# Side-chain requirements for a minibinder against a Desulfococcus response regulator receiver protein

A binding site that mixes hydrocarbon with charge poses a double problem: a partner must cover the nonpolar surface without stranding the polar groups beside it. The site considered here, on a response regulator receiver protein from Desulfococcus, places leucine, valine and alanine among glutamates, tyrosines and a lysine. All structures and effects described below are model predictions, and none has been measured experimentally.

Target sequence: MMSGSTSRESGVSCILVVEDNDQLRKTLCEVLAENLSGVAVVAASSCEEAVARIFRSVPDVIITDIHLPGKSGLVLTEKVKAQYPCLPVIIHTQYTLPEYREAAEALGADLFLVKGKIQLNRLCRLIGGFLD

Starting binder sequence: GLIERRVSFQQTVTMPDGRVYTVDVNVRIVRDERTNRVVELDVTAIVEGTLDEKTAKYIAAKVFLTVNPNDPSLFQDESSPRRLRVVDPNGREN

This is the structural model for those sequences.
């Protein structure tokens, strides 16, 4: 139970995972929920779905791929930062070309992580750091 | 064979703080007509005035989104010559 005055300060943090690959999205959600205490993990498979979820309930941190159906995770990053400048946005992507990292940074991404180059336990620790 | 295409357009970039820049964008694309693979890409964004580094990088990111919205074929791999620059009307980088 996460109610009460003490629970409110240590209440459930919300992580939004934006990833269109079903297997990876499920794996990321499971790993995060299993390795971080006091978190609820919600998912979206597109920029549009992510925006709709954020509108209903603002998460404490967003992890997004760049490659999404429709508008990219770079567009999502720009949209989120325009309205919520302090909301952490972490890019987790297969793209390694410098132009992607440079665009992500300029649009306000807080971290740029390359899939397969970061161990999952380290990914969880990095995300946990944004929740504190 | 190789096919060269040149596209020019004007883009308005609005900064998060509301400042507005008119950007003239010149794109040079060379494609292998058989495979449709981009083998050369040169994007030049021309902006009047002196820009600080943060503004220039933001404009570069917005131009990048316009020319490569969700098509990795334009920025495919590191072996292909590619360039995106933000310059003044005299060609000086900001």
């Amino acid at each position: 139970m996460m109610s009460g005055s003490t629970s409110r300060e240590s209440g459930v943090s919300c992580i939004l995972v934006v990833e269109d690959n079903d297997q990876l999205r499920k794996t990321l959600c499971e790993v995060l929920a299993e390795n971080l205490s006091g978190v609820a993990v919600v998912a979206a498979s597109s920029c549009e779905e992510a925006v709709a979820r954020i509108f209903r309930s603002v998460p404490d941190v967003i992890i997004t791929d760049i490659h999404l159906p429709g508008k990219s995770g770079l567009v999502l990053t720009e949209k989120v930062k325009a309205q919520y400048p302090c909301l952490p946005v972490i890019i987790h992507t297969q793209y390694t070309l410098p132009e992607y990292r440079e665009a992500a940074e300029a649009l306000g991404a807080d971290l740029f992580l390359v899939k397969g180059k970061i161990q999952l336990n380290r990914l969880c620790r990095l995300i946990g750091g944004f929740l504190d | 064979g190789l096919i060269e295409r040149r596209v020019s357009f004007q883009q308005t970039v609005t900064m998060p703080d509301g400042r507005v820049y008119t950007v003239d964008v010149n794109v040079r694309i060379v494609r292998d007509e058989r495979t449709n693979r981009v083998v050369e890409l040169d994007v030049t964004a021309i902006v009047e005035g002196t820009l600080d580094e943060k503004t220039a990088k933001y404009i570069a990111a917005k131009v990048f989104l316009t020319v490569n919205p969700n098509d990795p074929s334009l920025f495919q791999d590191e072996s292909s010559p590619r360039r995106l620059r933000v310059v003044d009307p005299n060609g000086r980088e900001n």

The 94-residue binder presents its first helix, the following loop and its fourth strand to the target. Each design is made from, and compared with, the current lead, initially the starting sequence.

## 1. A61Y, F64M and D77N

In the binder helix, A61 rests against target A103 and L107, and F64 against target L74, E99, Y100 and A103. Binder loop residue D77 grazes target L97. The variant is annotated as strongly affinity-lowering in the prediction and is discarded. No reliable binding mode emerges. Tyrosine may overfill the space at position 61, but the substitutions cannot be separated.

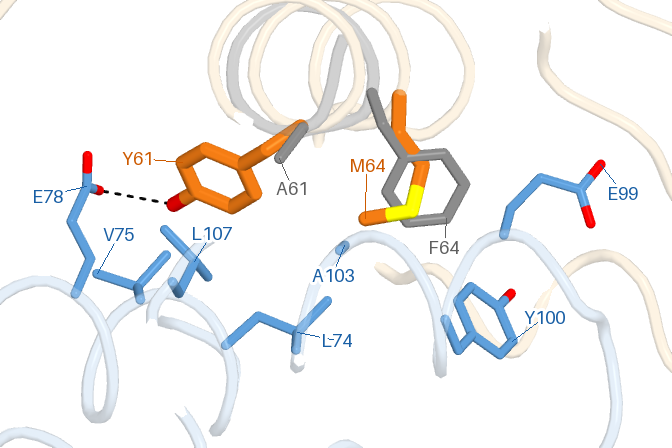
F64M and A61Y near target L74, Y100, A103 and L107, with old side chains in gray, new ones in orange and target residues in blue. Throughout, dashed lines are the polar contacts of just the one model drawn; the text goes by what most predictions agree on, which may be fewer bonds.

## 2. N68L

Binder N68, in the helix, hydrogen-bonds to target Y100. Variant N68L, scored against the target, gives a predicted loss in affinity and is not retained. Leucine replaces the bond with nonpolar contact, binder F64 loses target L74, and the loop contacts rearrange. Leucine's shape may fit poorly here, unsettling its neighbours.

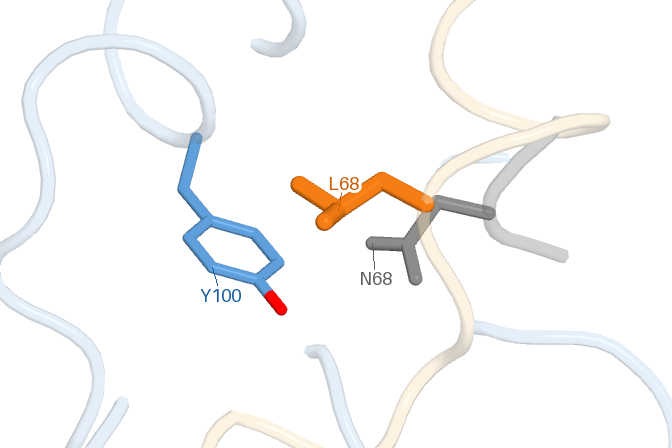
N68L beside target Y100.

## 3. P69E

Binder P69, also in the helix, has no persistent target contact. The predicted outcome of P69E is a gain in binding, and this design becomes the current lead. Glutamate hydrogen-bonds to target S72, including its backbone, and lies against target V75. Binder E78 gains a hydrogen bond to target T96, while binder N70 loses its contacts. Because proline constrains a helix and lacks a backbone NH, its removal may matter more than the new bonds.

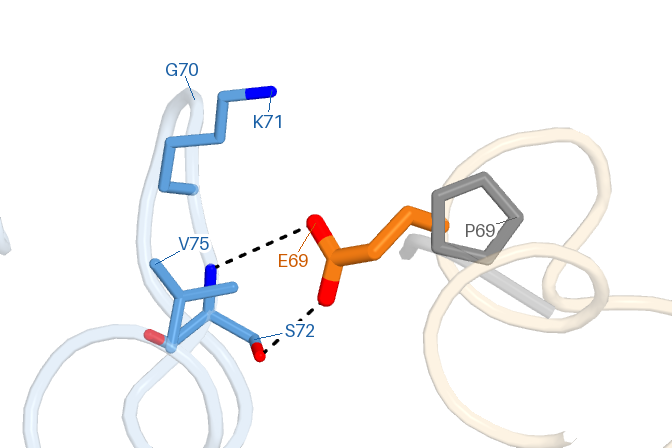
P69E with target G70, K71, S72 and V75.

## 4. R82K

Binder R82, on the fourth strand, lies against target L97 and E99 and forms a salt bridge with the latter. Variant R82K is annotated as affinity-lowering by the model, so arginine stays. Lysine keeps contact with target L97 but loses E99. Positive charge alone seems insufficient, and the bridge probably needs arginine's reach and broad guanidinium group.

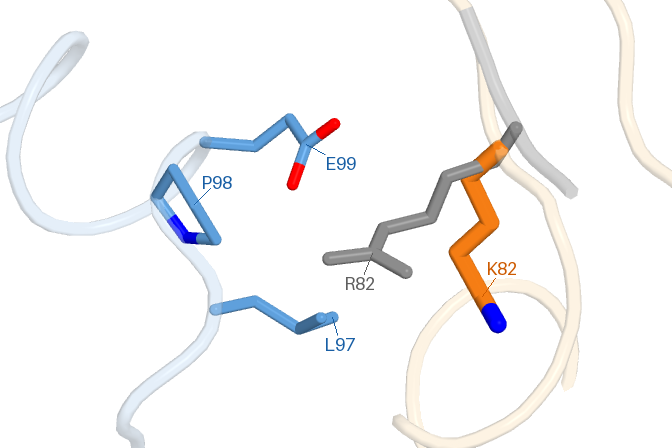
R82K with target L97, P98 and E99.

## 5. N68V

In the current lead, binder N68 both touches and hydrogen-bonds to target Y100. Variant N68V, scored against the target, gives a predicted gain in affinity and becomes the current lead. Valine keeps only the nonpolar contact, while binder F64 loses target L74 and binder E69 loses its bond to the target S72 backbone. These contacts do not explain the gain. Compact valine may fit better than leucine, although the two were tried in different backgrounds.

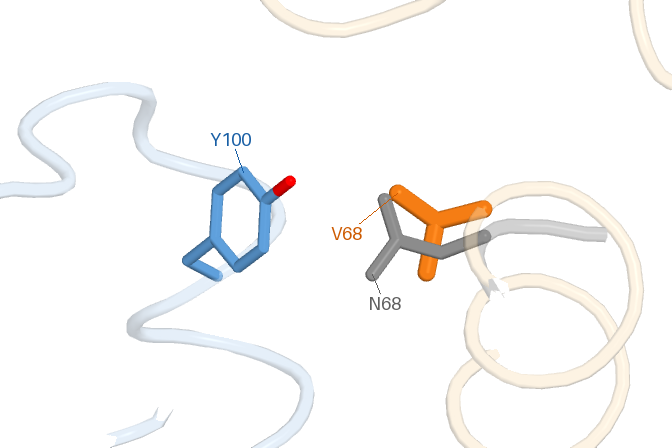
N68V beside target Y100.

## 6. K57M, A61F and R82K

Binder K57, in the helix, brushes target A106. Binder A61 meets target A103 and L107, and R82 bridges to target E99. The predicted outcome is a large loss of binding, and the current lead stands. The complex cannot be modelled with confidence. R82K was already unfavorable alone, and a ring at position 61 may add crowding, but their shares are unknown.

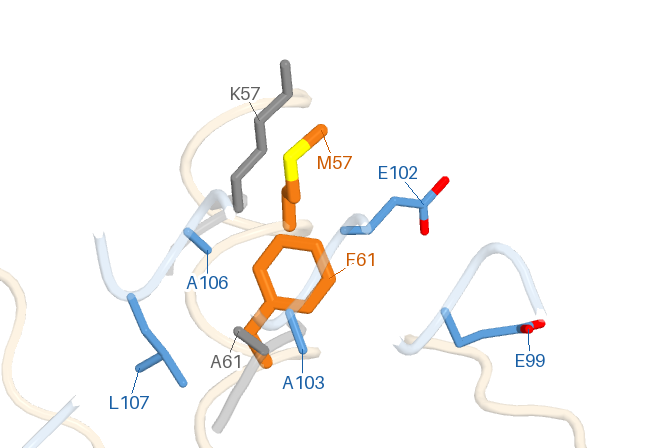
A61F and K57M near target E99, A103, A106 and L107.

## 7. V38E, A56R and L65I

Binder V38, on the third strand, and A56, in the helix, have no lasting target contacts, whereas helical L65 covers target L74 and V75. The variant is annotated as affinity-enhancing in the prediction, and all three substitutions enter the current lead.

Isoleucine keeps leucine's partners, and the new charged residues stay clear of the target. Binder F64 regains target L74, binder E69 forms a salt bridge with target K71, and the backbone of binder F75 hydrogen-bonds to target Y100, which binder V68 no longer touches. Isoleucine may reseat the helix, but no substitution can be credited individually.

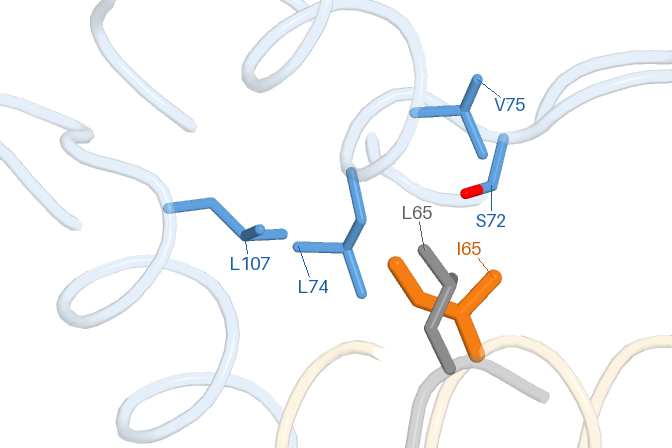
L65I with target S72, L74, V75 and L107.

## 8. I65L, L74I and Q76L

Binder I65 covers target L74 and V75. In the binder loop, L74 lightly touches target Y100 and Q76 hydrogen-bonds to it. The variant, scored against the target, gives a large predicted loss in affinity and is set aside.

Binder L65 reaches only target L74, binder I74 makes no stable contact, and binder L76 lies against target L97. Binder F64 also loses target L74 and A103, and binder E69 trades its salt bridge for hydrogen bonds to target S72. The missing glutamine bond and looser helix packing could both contribute.

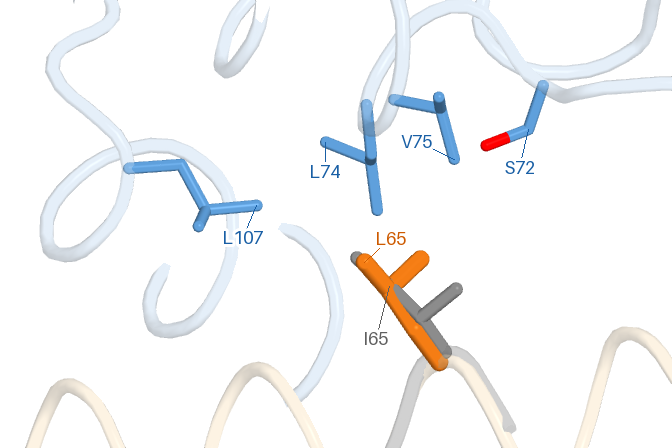
I65L with target S72, L74, V75 and L107.

## 9. E69Q

Binder E69 forms a salt bridge with target K71. The predicted outcome of E69Q is no real change in binding, and glutamate is kept. Neutral glutamine only skims target K71 and V75. The bridge apparently adds little, perhaps because water competes for both charges.

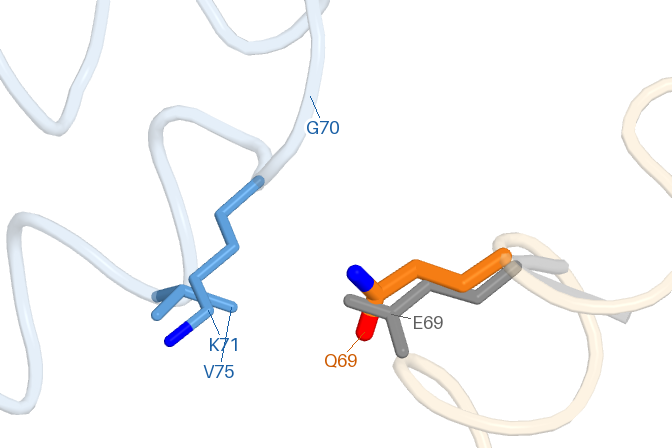
E69Q with target G70, K71 and V75.

## 10. E69A

Alanine removes most of the binder side chain that pairs with target K71. Variant E69A is annotated as affinity-preserving by the model, leaving the current lead in place. Alanine makes no sustained target contact, which suggests that the earlier benefit of P69E came mainly from removing proline.

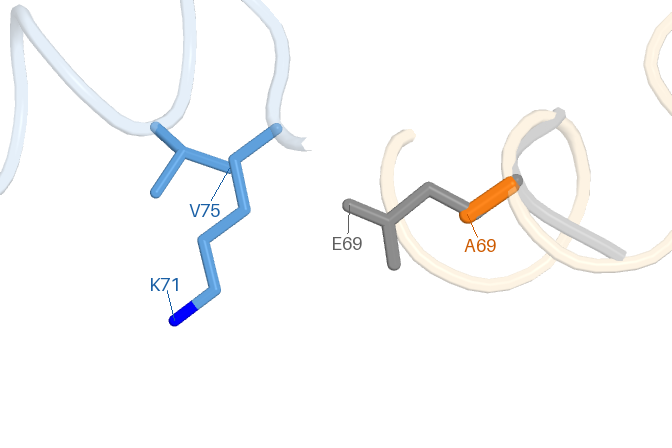
E69A with target K71 and V75.

## 11. A60G

Binder A60 lies in the helix without regularly touching the target. Variant A60G, scored against the target, gives a large predicted loss in affinity and is dropped. The model finds no dependable arrangement of the two chains. Lost target contacts cannot explain this, but flexible glycine may destabilize the helix or its packing within the binder.

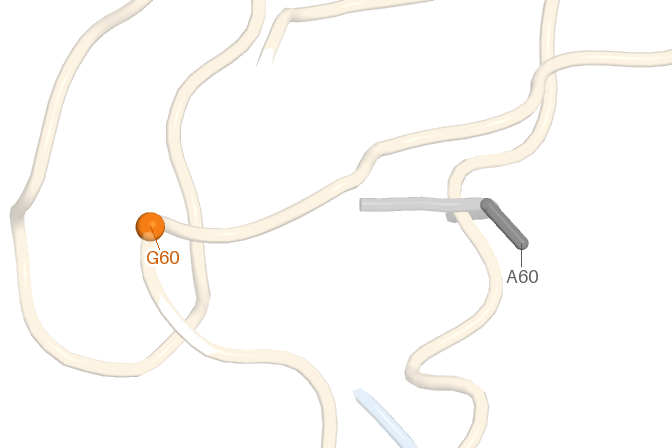
A60G laid onto the earlier design's pose, with no target residue close enough to draw.

## 12. Y58W

Binder Y58, in the helix, hydrogen-bonds to target E78 and leans on target L107. The predicted outcome of Y58W is a large loss of binding, so tyrosine remains. The variant's placement is uncertain. Tryptophan is bulkier and lacks the hydroxyl, so it probably cannot serve the carboxylate and the leucine together.

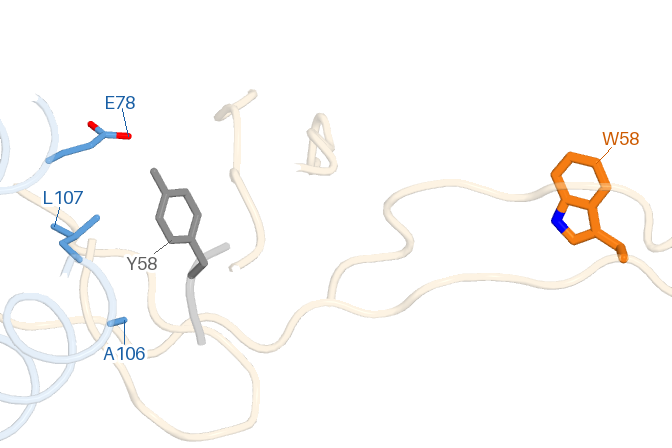
Y58W laid onto the earlier design's pose, with target E78, A106 and L107.

## 13. K57L, F64H and R82Q

Binder K57 grazes target A106, F64 sits among target L74, E99, Y100 and A103, and R82 pairs with target E99. The variant is annotated as strongly affinity-lowering in the prediction and is not pursued. No credible complex results. Histidine brings polarity to a largely nonpolar patch and glutamine cannot form a salt bridge, though neither effect is isolated.

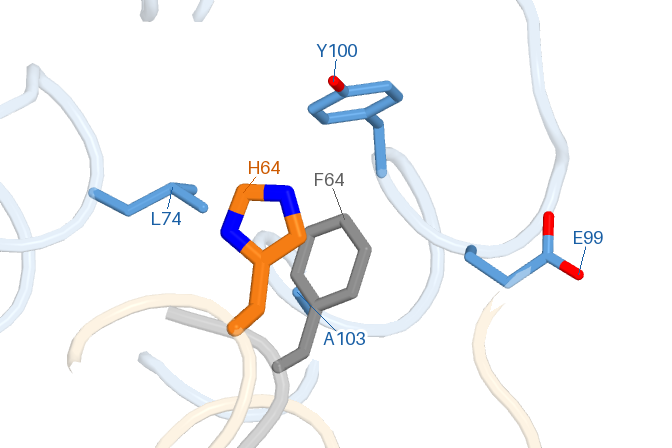
F64H with target L74, E99, Y100 and A103.

## 14. R82W

Binder R82 combines contact with target L97 and a salt bridge to target E99. Variant R82W, scored against the target, gives a large predicted loss in affinity, and arginine is retained. Tryptophan touches both residues but offers no charge. The binder loop also loosens, with F75 leaving target E99, Q76 losing its bond to target Y100, and E78 leaving target L97. As with lysine, the missing bridge is a likely cause, here perhaps compounded by bulk.

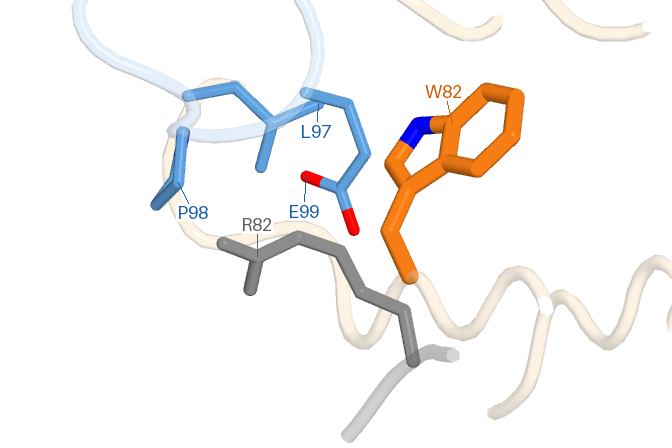
R82W with target L97, P98 and E99.

## 15. F64L

The ring of binder F64 contacts target L74, E99, Y100 and A103. The predicted outcome of F64L is no real change in binding, and the current lead keeps phenylalanine. Leucine holds only target E99 and Y100, while binder Q76 gains contact with target Y95. A smaller hydrocarbon side chain thus appears adequate.

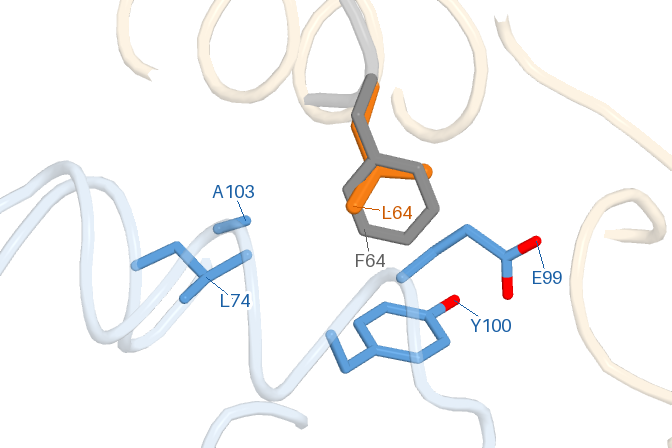
F64L with target L74, E99, Y100 and A103.

## 16. A61V

The methyl group of binder A61 fits against target A103 and L107. Variant A61V is annotated as strongly affinity-lowering by the model and is discarded. No well-defined complex is obtained. The helices probably approach too closely for a branched side chain, consistent with the designs carrying tyrosine or phenylalanine here.

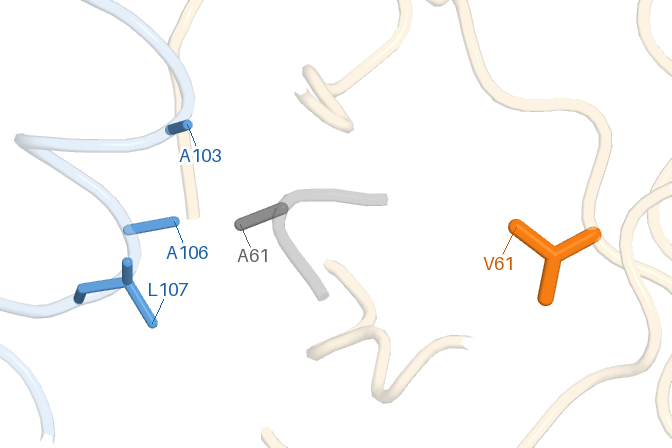
A61V laid onto the earlier design's pose, with target A103, A106 and L107.

## 17. Q76Y

Binder Q76 hydrogen-bonds from the loop to target Y100. Variant Q76Y, scored against the target, gives a large predicted loss in affinity, so glutamine stays. Tyrosine lies against target Y95 instead, and binder R82 loses its salt bridge to target E99. Like the design containing Q76L, this suggests that nonpolar contact poorly replaces the glutamine bond.

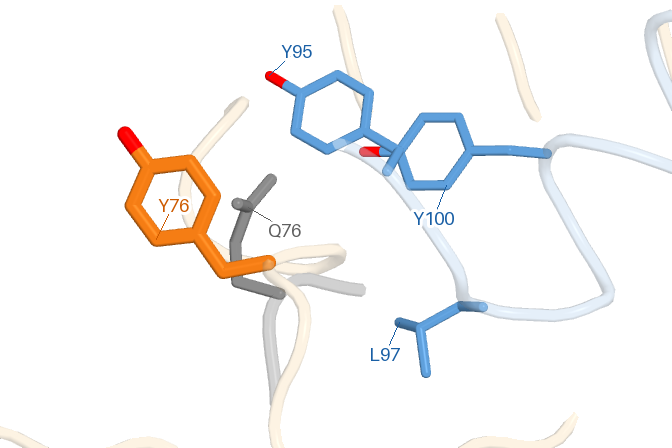
Q76Y with target Y95, L97 and Y100.

## 18. F64Y

This substitution adds a hydroxyl to the binder ring lying among target L74, E99, Y100 and A103. The predicted outcome of F64Y is a large loss of binding, and the current lead is unchanged. The model cannot place the variant reliably. Since leucine is tolerated, the hydroxyl probably clashes or is buried without a partner.

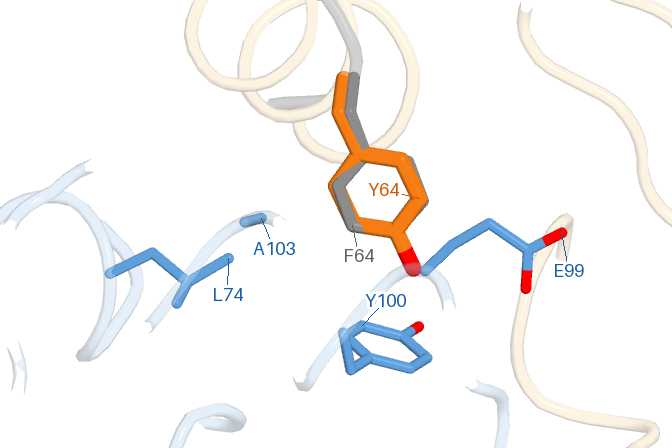
F64Y with target L74, E99, Y100 and A103.

## What the predictions favor at this site

The best design overall is design 7, carrying V38E, A56R, L65I, N68V and P69E. Its interface is modelled with confidence, and its predicted binding is far better than that of the starting sequence.

Final binder sequence: GLIERRVSFQQTVTMPDGRVYTVDVNVRIVRDERTNREVELDVTAIVEGTLDEKTRKYIAAKVFITVVENDPSLFQDESSPRRLRVVDPNGREN

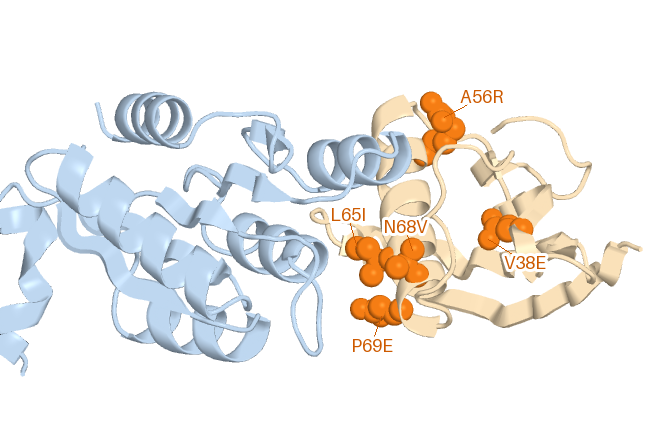
The final complex, with the target in pale blue, the binder in pale orange and side chains that differ from the start as orange spheres.

The predictions favor a closely fitted nonpolar helix face, with alanine at binder position 61 against target A103 and L107, and phenylalanine or leucine at 64 beside target Y100. Isoleucine at 65 covers target L74 and V75, although its benefit was never isolated. Valine is favored at binder position 68, while 69 accepts glutamate, glutamine or alanine.

Around this core, the modelled interface uses binder Y58 and K62 to engage target E78, binder Q76 and the F75 backbone to hydrogen-bond to target Y100, and binder R82 to pair with target E99. Of these, K62 and F75 were never varied.

In the binder, the predictions argue against glycine at 60, proline at 69, leucine at 68, added bulk at 58 or 61, polar rings at 64, and replacement of Q76 or R82.